The target is the serotonin and histamine binding protein from Rhipicephalinae.

Target sequence: MKMQVVLLLTFVSAALATQAETTSAKAGENPLWAHEELLGKYQDAWKSIDQGVSVTYVLAKTTYENDTGSWGSQFKCLQVQEIERKEEDYTVTSVFTFRNASSPIKYYNVTETVKAVFQYGYKNIRNAIEYQVGGGLNITDTLIFTDGELCDVFYVPNADQGCELWVKKSHYKHVPDYCTFVFNVFCAKDRKTYDIFNEECVYNGEPWL

Starting binder sequence: TFVEKLLALLEIAKKSDLTALEVLAGILDVLVKRIDKDPVFDDKEKKVLKQLSKTIDKMEKKQKKKKKK

Here is the predicted structure of the unmutated complex.
């Protein structure tokens, strides 16, 4: 108890100092792709998550295999569809559908509230999404790139510092080349990639028919 | 390899419309402006990225001229 209290106080002090230093040096310490003036036009997270209730996005590729806090181990066929929006709050409610090693045949359906937020000192473009996982833990994924229409690339720090390539379901066999390029350059340079959504996911019925 | 993925992008760019070329050129321009300080890329990769950016910029500008005519 005595040593635990000391560690907690030290940790809090370090966090405050880190916050101040981050503010002073933000431009020099951001990831290569986190630059609002140059890339913010491709990083509007609200446009990425508010696609309408008739649109489904699928996860085409990742640079990580497991996300125990979200989708589980060796997950496949992950897709998302918006069911509700609150534009005044920059929030959507979306249903995520997937399979994993614990349920390789039967699909999970998970409903999440997803909010567009600012990250890396952005002031004008909400470049990230925030959502809760089991137990009320907030997760923030940052949008590296979106074309606003067909595809997105996300940085997912809680999934092994990995990335995700999302595409509109209608184009899962024809991912725009510029999105694949962004994924390869910023995320997959020296990392194994995993195909998540493929033809096996659509051949015998949709997870929410 | 990563260099092979970069060179394959050139073939894709040759078949791309103006909208796709504008996106590629924009991304590459930002990448090249910031690449020399990035420890992730080696010297060969940096050289290929810079050459790719120049080539795609030329393709974009050429296609823009055709569209205005």
């Amino acid at each position: 108890m005595k040593m635990q209290v000391v560690l907690l106080l030290t940790f809090v002090s370090a966090a405050l100092a880190t916050q101040a230093e981050t503010t002073s040096a933000k431009a020099g310490e951001n990831p290569l792709w986190a630059h609002e003036e140059l890339l913010g036009k491709y990083q509007d997270a609200w446009k990425s998550i508010d696609q309408g209730v008739s649109v489904t996005y699928v996860l085409a590729k990742t640079t990580y295999e497991n996300d125990t806090g979200s989708w589980g181990s060796q997950f496949k066929c992950l897709q998302v569809q918006e069911i509700e929006r609150k534009e005044e709050d920059y929030t959507v409610t979306s249903v995520f559908t997937f399979r994993n090693a614990s349920s390789p045949i039967k699909y999970y359906n998970v409903t999440e509230t997803v909010k567009a937020v600012f990250q890396y000192g952005y002031k004008n473009i909400r470049n990230a999404i925030e959502y809760q996982v089991g137990g009320g833990l907030n997760i923030t994924d940052t949008l590296i790139f979106t074309d606003g229409e067909l595809c997105d690339v996300f940085y997912v720090p809680n999934a092994d510092q990995g990335c995700e390539l999302w595409v509109k379901k209608s184009h899962y066999k024809h991912v725009p080349d510029y999105c694949t390029f962004v994924f390869n350059v910023f995320c997959a340079k020296d990392r194994k990639t995993y195909d998540i959504f493929n033809e096996e996911c659509v051949y015998n019925g949709e997870p929410w028919l | 390899t990563f260099v092979e993925k970069l060179l394959a992008l050139l073939e894709i760019a040759k078949k791309s419309d103006l909208t796709a070329l504008e996106v590629l050129a924009g991304i590459l321009d930002v990448l090249v402006k910031r690449i020399d300080k990035d420890p992730v890329f080696d010297d060969k990769e940096k050289k290929v990225l810079k050459q790719l950016s120049k080539t795609i910029d030329k393709m974009e500008k050429k296609q823009k001229k055709k569209k205005k005519k």

All structures and binding outcomes here are computer predictions, based on a model's assessment of the interface rather than on measurement.

## Mutant 1

The binder's Leu24, in helix 2, packs against the target's Tyr178 and Phe181. What does Leu24→Tyr do?

It is predicted to strengthen binding greatly, and this mutant becomes the parent for further substitutions. Tyr24 keeps both contacts and adds a hydrogen bond to the backbone of target Tyr178. Tyrosine probably suits this spot because it offers the aromatic patch both a ring and a hydroxyl anchor.

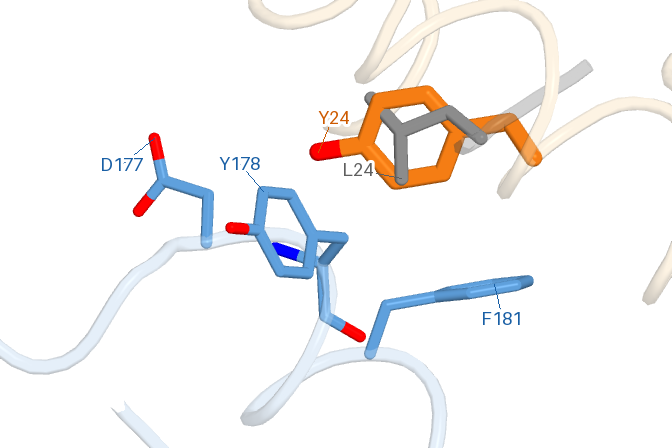
Leu24→Tyr, with the old side chain in gray, the new in orange, and target Asp177, Tyr178 and Phe181 in blue. Here and below, any dashes link polar atoms that lie close in one sampled model; some don't hold up in repeat predictions, and the text doesn't count them.

## Mutant 2

Binder Val23, in helix 2, rests on target Tyr42, Phe145 and Tyr178, while Val48, in helix 3, makes no lasting target contact. How does Val23→Ile/Val48→Leu compare with the parent?

It ranks about level, so the parent stays. Ile23 meets the same rings and Leu48 remains off the interface, suggesting that the extra carbon at 23 fits but adds little.

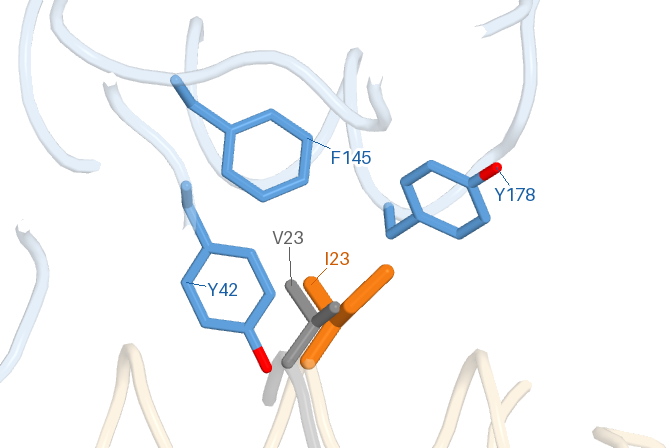
Val23→Ile beside target Tyr42, Phe145 and Tyr178.

## Mutant 3

Ala20 in binder helix 2 grazes target Tyr178, and Glu45 in helix 3 forms a salt bridge with target Lys189. What follows from Ala20→Asp/Glu45→Thr?

Predicted affinity decreases sharply, and the pair is dropped. Asp20 presses against Tyr178, and Thr45 loses hold of the target. Placing a carboxylate against a ring could be costly, as could breaking the salt bridge, but the effects cannot be separated.

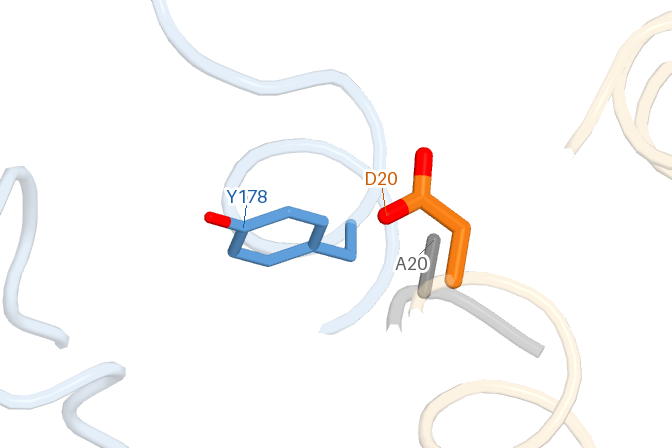
Ala20→Asp beside target Tyr178.

## Mutant 4

Lys5, in binder helix 1, only brushes target Asn184. How does Lys5→Ile fare?

The mutant ranks far lower and is set aside. Ile5 reaches target Phe181, Asn184, Val185 and Lys189, while binder Leu28, Leu31 and Val40 lose their packing on Phe181, Val185 and Lys189, respectively. The new side chain may unsettle this parent's fit, though the contacts alone do not explain so large a drop.

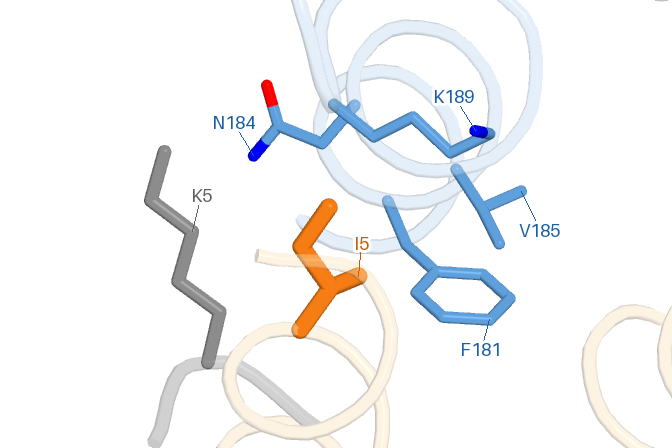
Lys5→Ile with target Phe181, Asn184, Val185 and Lys189.

## Mutant 5

Glu60, in binder helix 3, has no regular partner on the target. Does Glu60→Ile matter?

Predicted affinity is essentially unchanged, and the parent is retained. Ile60 finds no partner either, which probably explains why exchanging a charge for a hydrophobic group makes so little difference.

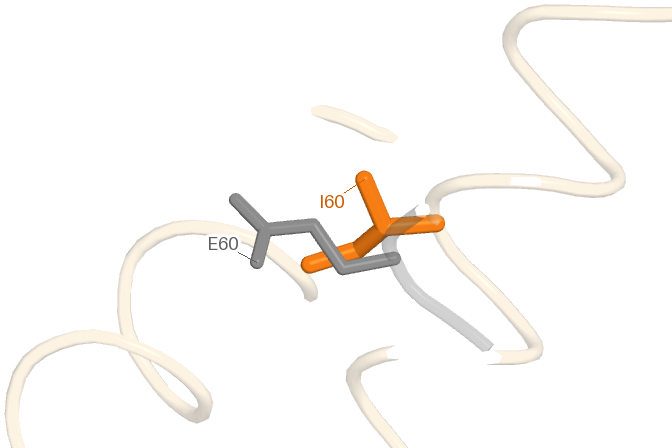
Glu60→Ile, with no target residue near enough to draw.

## Mutant 6

Arg34, in binder helix 2, hydrogen-bonds to the backbone of target Pro31 and Leu32 and lies against Leu32 and His35. Binder Val23 touches target Tyr42, Phe145 and Tyr178. What is the effect of Val23→Leu/Arg34→Ile?

This mutant is predicted to bind much more weakly and is discarded. Leu23 keeps the aromatic contacts, but Ile34 retains only packing on Leu32. The lost hydrogen bonds are a likely cause, since isoleucine's side chain cannot donate any, although Leu23 may contribute.

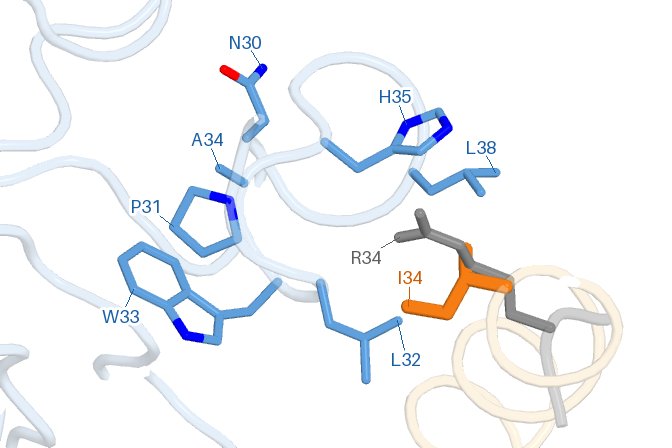
Arg34→Ile with target Asn30, Pro31, Leu32, Trp33, Ala34, His35 and Leu38.

## Mutant 7

The parent still has Val23 on the target's aromatic cluster and Arg34 bonded to its Pro31–Leu32 backbone. What about Val23→Ser/Arg34→Tyr?

The pair is predicted to weaken binding greatly, so neither is kept. Ser23 touches target Phe145 and Tyr178 but loses Tyr42, and Tyr34 lies on target His35 and Leu38 without the backbone bonds. Serine may be too small and polar for the cluster, and tyrosine may be a poor replacement for arginine's flexible reach and multiple donors.

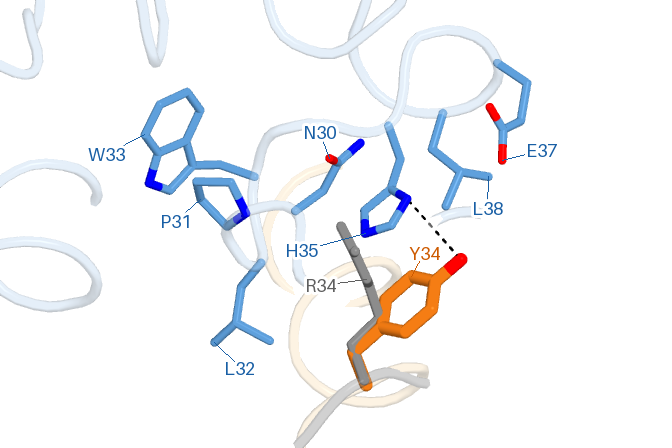
Arg34→Tyr among target residues including Pro31, Leu32, His35 and Leu38.

## Mutant 8

Gly26, in binder helix 2, scarcely reaches target Leu39. Val40, in a binder loop, packs against target Lys189 and hydrogen-bonds to it through the backbone. What does Gly26→Asp/Val40→Glu do?

Predicted affinity increases, making this the new parent. Asp26 forms a salt bridge with target Lys41 and both hydrogen-bonds to and packs against target Tyr42. Glu40 keeps the backbone bond but loses the packing. Asp26's complementary polar partners seem the likelier source of the gain, though neither substitution is tested alone.

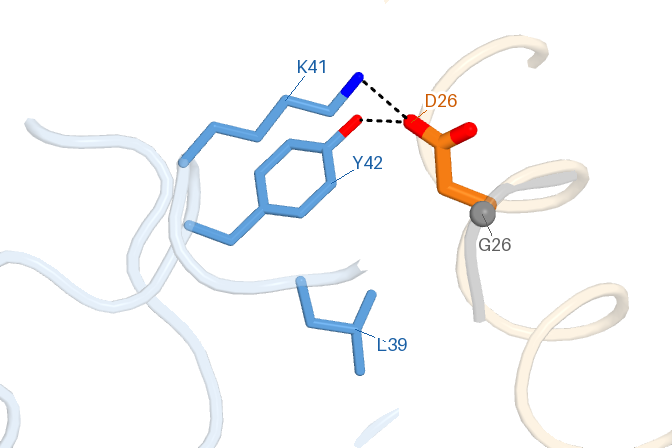
Gly26→Asp with target Leu39, Lys41 and Tyr42.

## Mutant 9

Asp29, in binder helix 2, lightly touches target Leu38, and Glu45, in helix 3, pairs with target Lys189. How does Asp29→Phe/Glu45→Pro rank?

It ranks far lower, and the parent stands. The binder shifts on the target: Phe29 lies on target Leu38, Pro45 meets target Leu16, and binder Phe2 leaves Val185 and Lys189. Proline removes the salt bridge and may distort its helix, but Phe29 could also encourage the move.

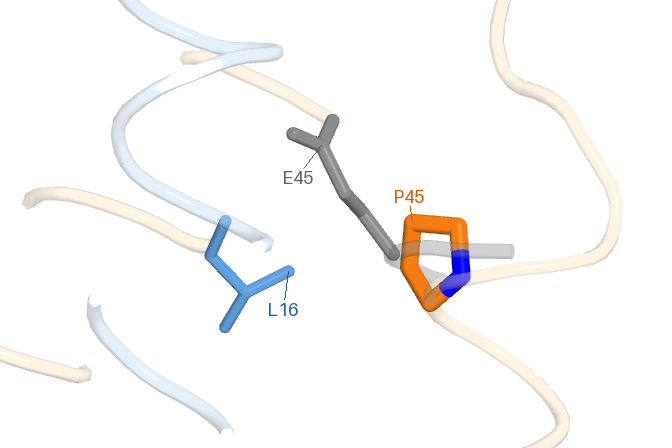
Glu45→Pro near target Leu16, with the old binder overlaid on the new pose.

## Mutant 10

In binder helix 2, Leu28 contacts target Phe181, and Leu31 contacts target Val185 and Phe186. What happens with Leu28→Ala/Leu31→Ala?

Much weaker binding is predicted, so both leucines stay. Ala28 hardly reaches Phe181, and Ala31 holds only Phe186. Binder Tyr24 also loses its hydrogen bond. The alanines probably leave too little nonpolar bulk to seat the helix, though the share due to each is unknown.

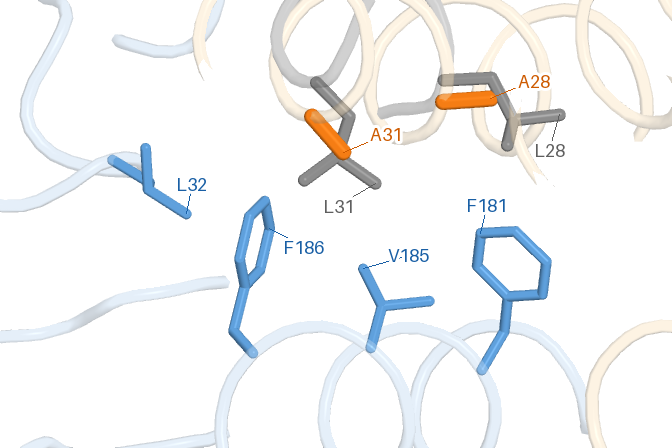
Leu28→Ala/Leu31→Ala with target Leu32, Phe181, Val185 and Phe186.

## Mutant 11

The binder's N-terminal Thr1 has no stable target contact, and in the current parent Lys5 rests against target Asn184. What comes of Thr1→Ser/Lys5→Ile?

The mutant is predicted to bind more tightly and becomes the parent. Ser1 just grazes target Lys189, while Ile5 spreads over target Phe181, Asn184, Val185 and Lys189. Binder Ile35 gains target Leu32, although Leu28 and Leu31 again lose packing and Arg34 leaves target His35.

Ile5's broad contact plausibly helps, yet it touches the same residues in mutant 4, which ranks far lower than its own parent. The difference may lie in Ser1 or in the Asp26 and Glu40 now present; the contacts do not settle it.

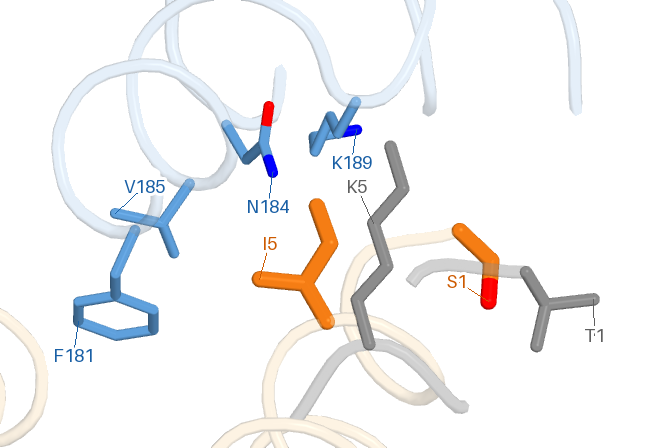
Thr1→Ser/Lys5→Ile with target Phe181, Asn184, Val185 and Lys189, the old binder overlaid on the new pose.

## Mutant 12

Glu11, in binder helix 1, lies off the interface, and Val23 still touches target Tyr42, Phe145 and Tyr178. Does Glu11→Ala/Val23→Ile change the prediction?

Not appreciably, and the parent is kept. Ala11 makes no lasting contact, and Ile23 has the same partners as valine. As in mutant 2, the cluster appears to accept either β-branched hydrophobic residue.

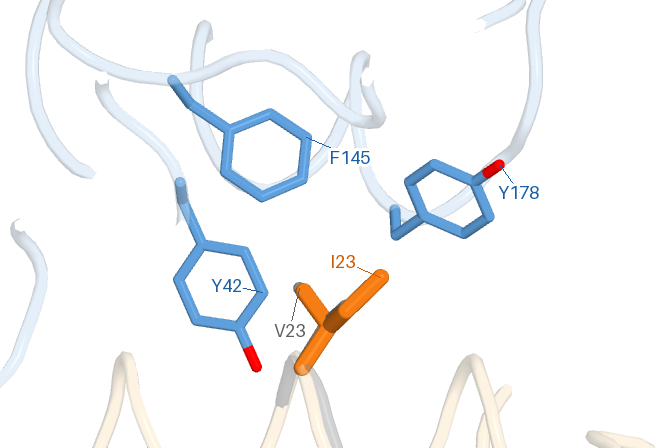
Val23→Ile against target Tyr42, Phe145 and Tyr178.

## Mutant 13

Ile27, in binder helix 2, sits among target Leu39, Phe181, Val182 and Phe186, while Lys50, in helix 3, has no consistent target partner. How does Ile27→Thr/Lys50→Arg fare?

It ranks about the same and is not adopted. Thr27 keeps only the phenylalanines, and Arg50 stays free of the target. Meanwhile, binder Leu31 regains target Val185 and binder Phe41 meets target Lys189, which may offset the loss.

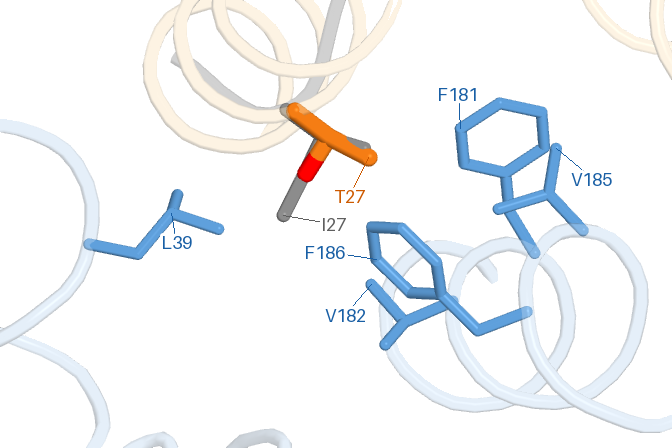
Ile27→Thr with target Leu39, Phe181, Val182, Val185 and Phe186.

## Mutant 14

Phe2, in binder helix 1, leans on target Val185 and Lys189, and Val23 on the target's aromatic cluster. What does Phe2→Leu/Val23→Ile do?

Predicted affinity holds roughly steady, leaving the parent in place. Leu2 only skims Val185 and Lys189, and Ile23 preserves valine's contacts. Close packing at position 2 thus seems dispensable in this combination.

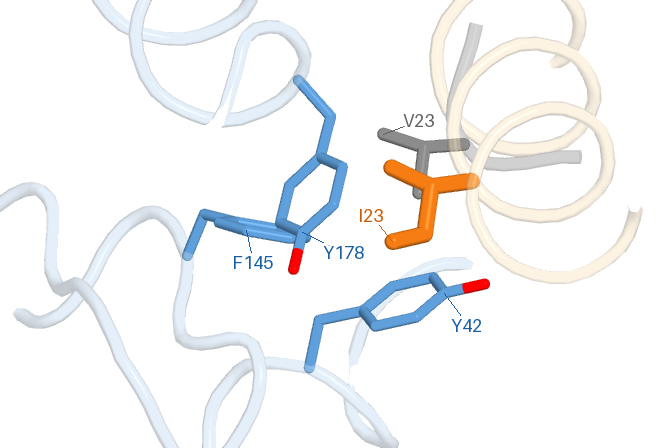
Val23→Ile next to target Tyr42, Phe145 and Tyr178.

## Mutant 15

Along binder helix 1, Phe2 contacts target Val185 and Lys189, and Ile12 contacts target Asp177. What results from Phe2→Leu/Ile12→Leu?

Predicted affinity decreases steeply, and the mutant is dropped. The binder changes position: Leu2 loses the target, Leu12 meets the target's Leu9, and Ile5 leaves target Phe181, Asn184 and Val185. Because Leu2 is tolerated in mutant 14, suspicion falls on the altered branching at 12, or on loosening both ends of the helix together.

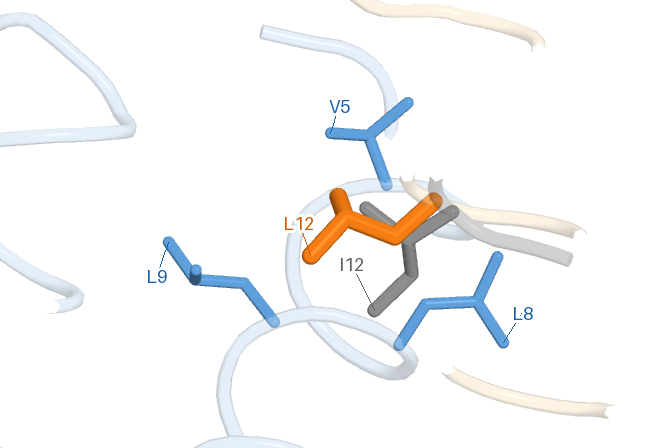
Ile12→Leu with target Val5, Leu8 and Leu9, the old binder overlaid on the new pose.

## The resulting design

The best design is mutant 11, which carries Thr1→Ser/Lys5→Ile/Leu24→Tyr/Gly26→Asp/Val40→Glu. It ranks far higher than the start, and its interface is predicted with confidence.

Final binder sequence: SFVEILLALLEIAKKSDLTALEVYADILDVLVKRIDKDPEFDDKEKKVLKQLSKTIDKMEKKQKKKKKK

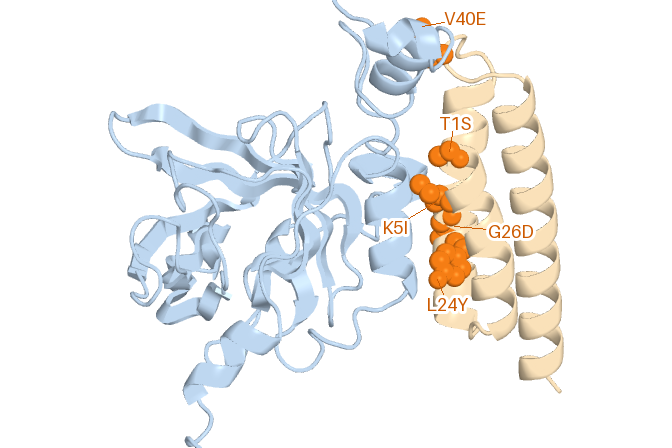
The final complex, with the target in pale blue, the binder in pale orange, and side chains that differ from the start as orange spheres.

## What this target wants

The predictions favor a hydrophobic face on binder helix 2, laid across target Leu39, Tyr178, Phe181 and Phe186 and secured by polar anchors. The clearest preference is tyrosine at binder position 24, which combines aromatic packing with a hydrogen bond to the target backbone. Paired substitutions also point to aspartate at 26, facing target Lys41 and Tyr42, and arginine at 34, bonding to the target backbone from Asn30 to Leu32. Around these, the predictions favor valine or isoleucine at 23 and keeping the leucines at 28 and 31, while position 27 tolerates threonine in the pairing tried.

Binder helix 1 adds nonpolar contacts through Phe2, Ile5, Leu9 and Ile12, along the target from Asp177 to Lys189. Isoleucine at 5 is favored only in the design that also has Ser1, Asp26 and Glu40, so its value depends on context.

The predictions disfavor mutants that shrink both leucines, remove Arg34's hydrogen bonds, put leucine at both 2 and 12, or combine Asp20 with Thr45 or Phe29 with Pro45. Substitutions away from the interface, at binder positions 11, 48, 50 and 60, show no sign of improving predicted binding.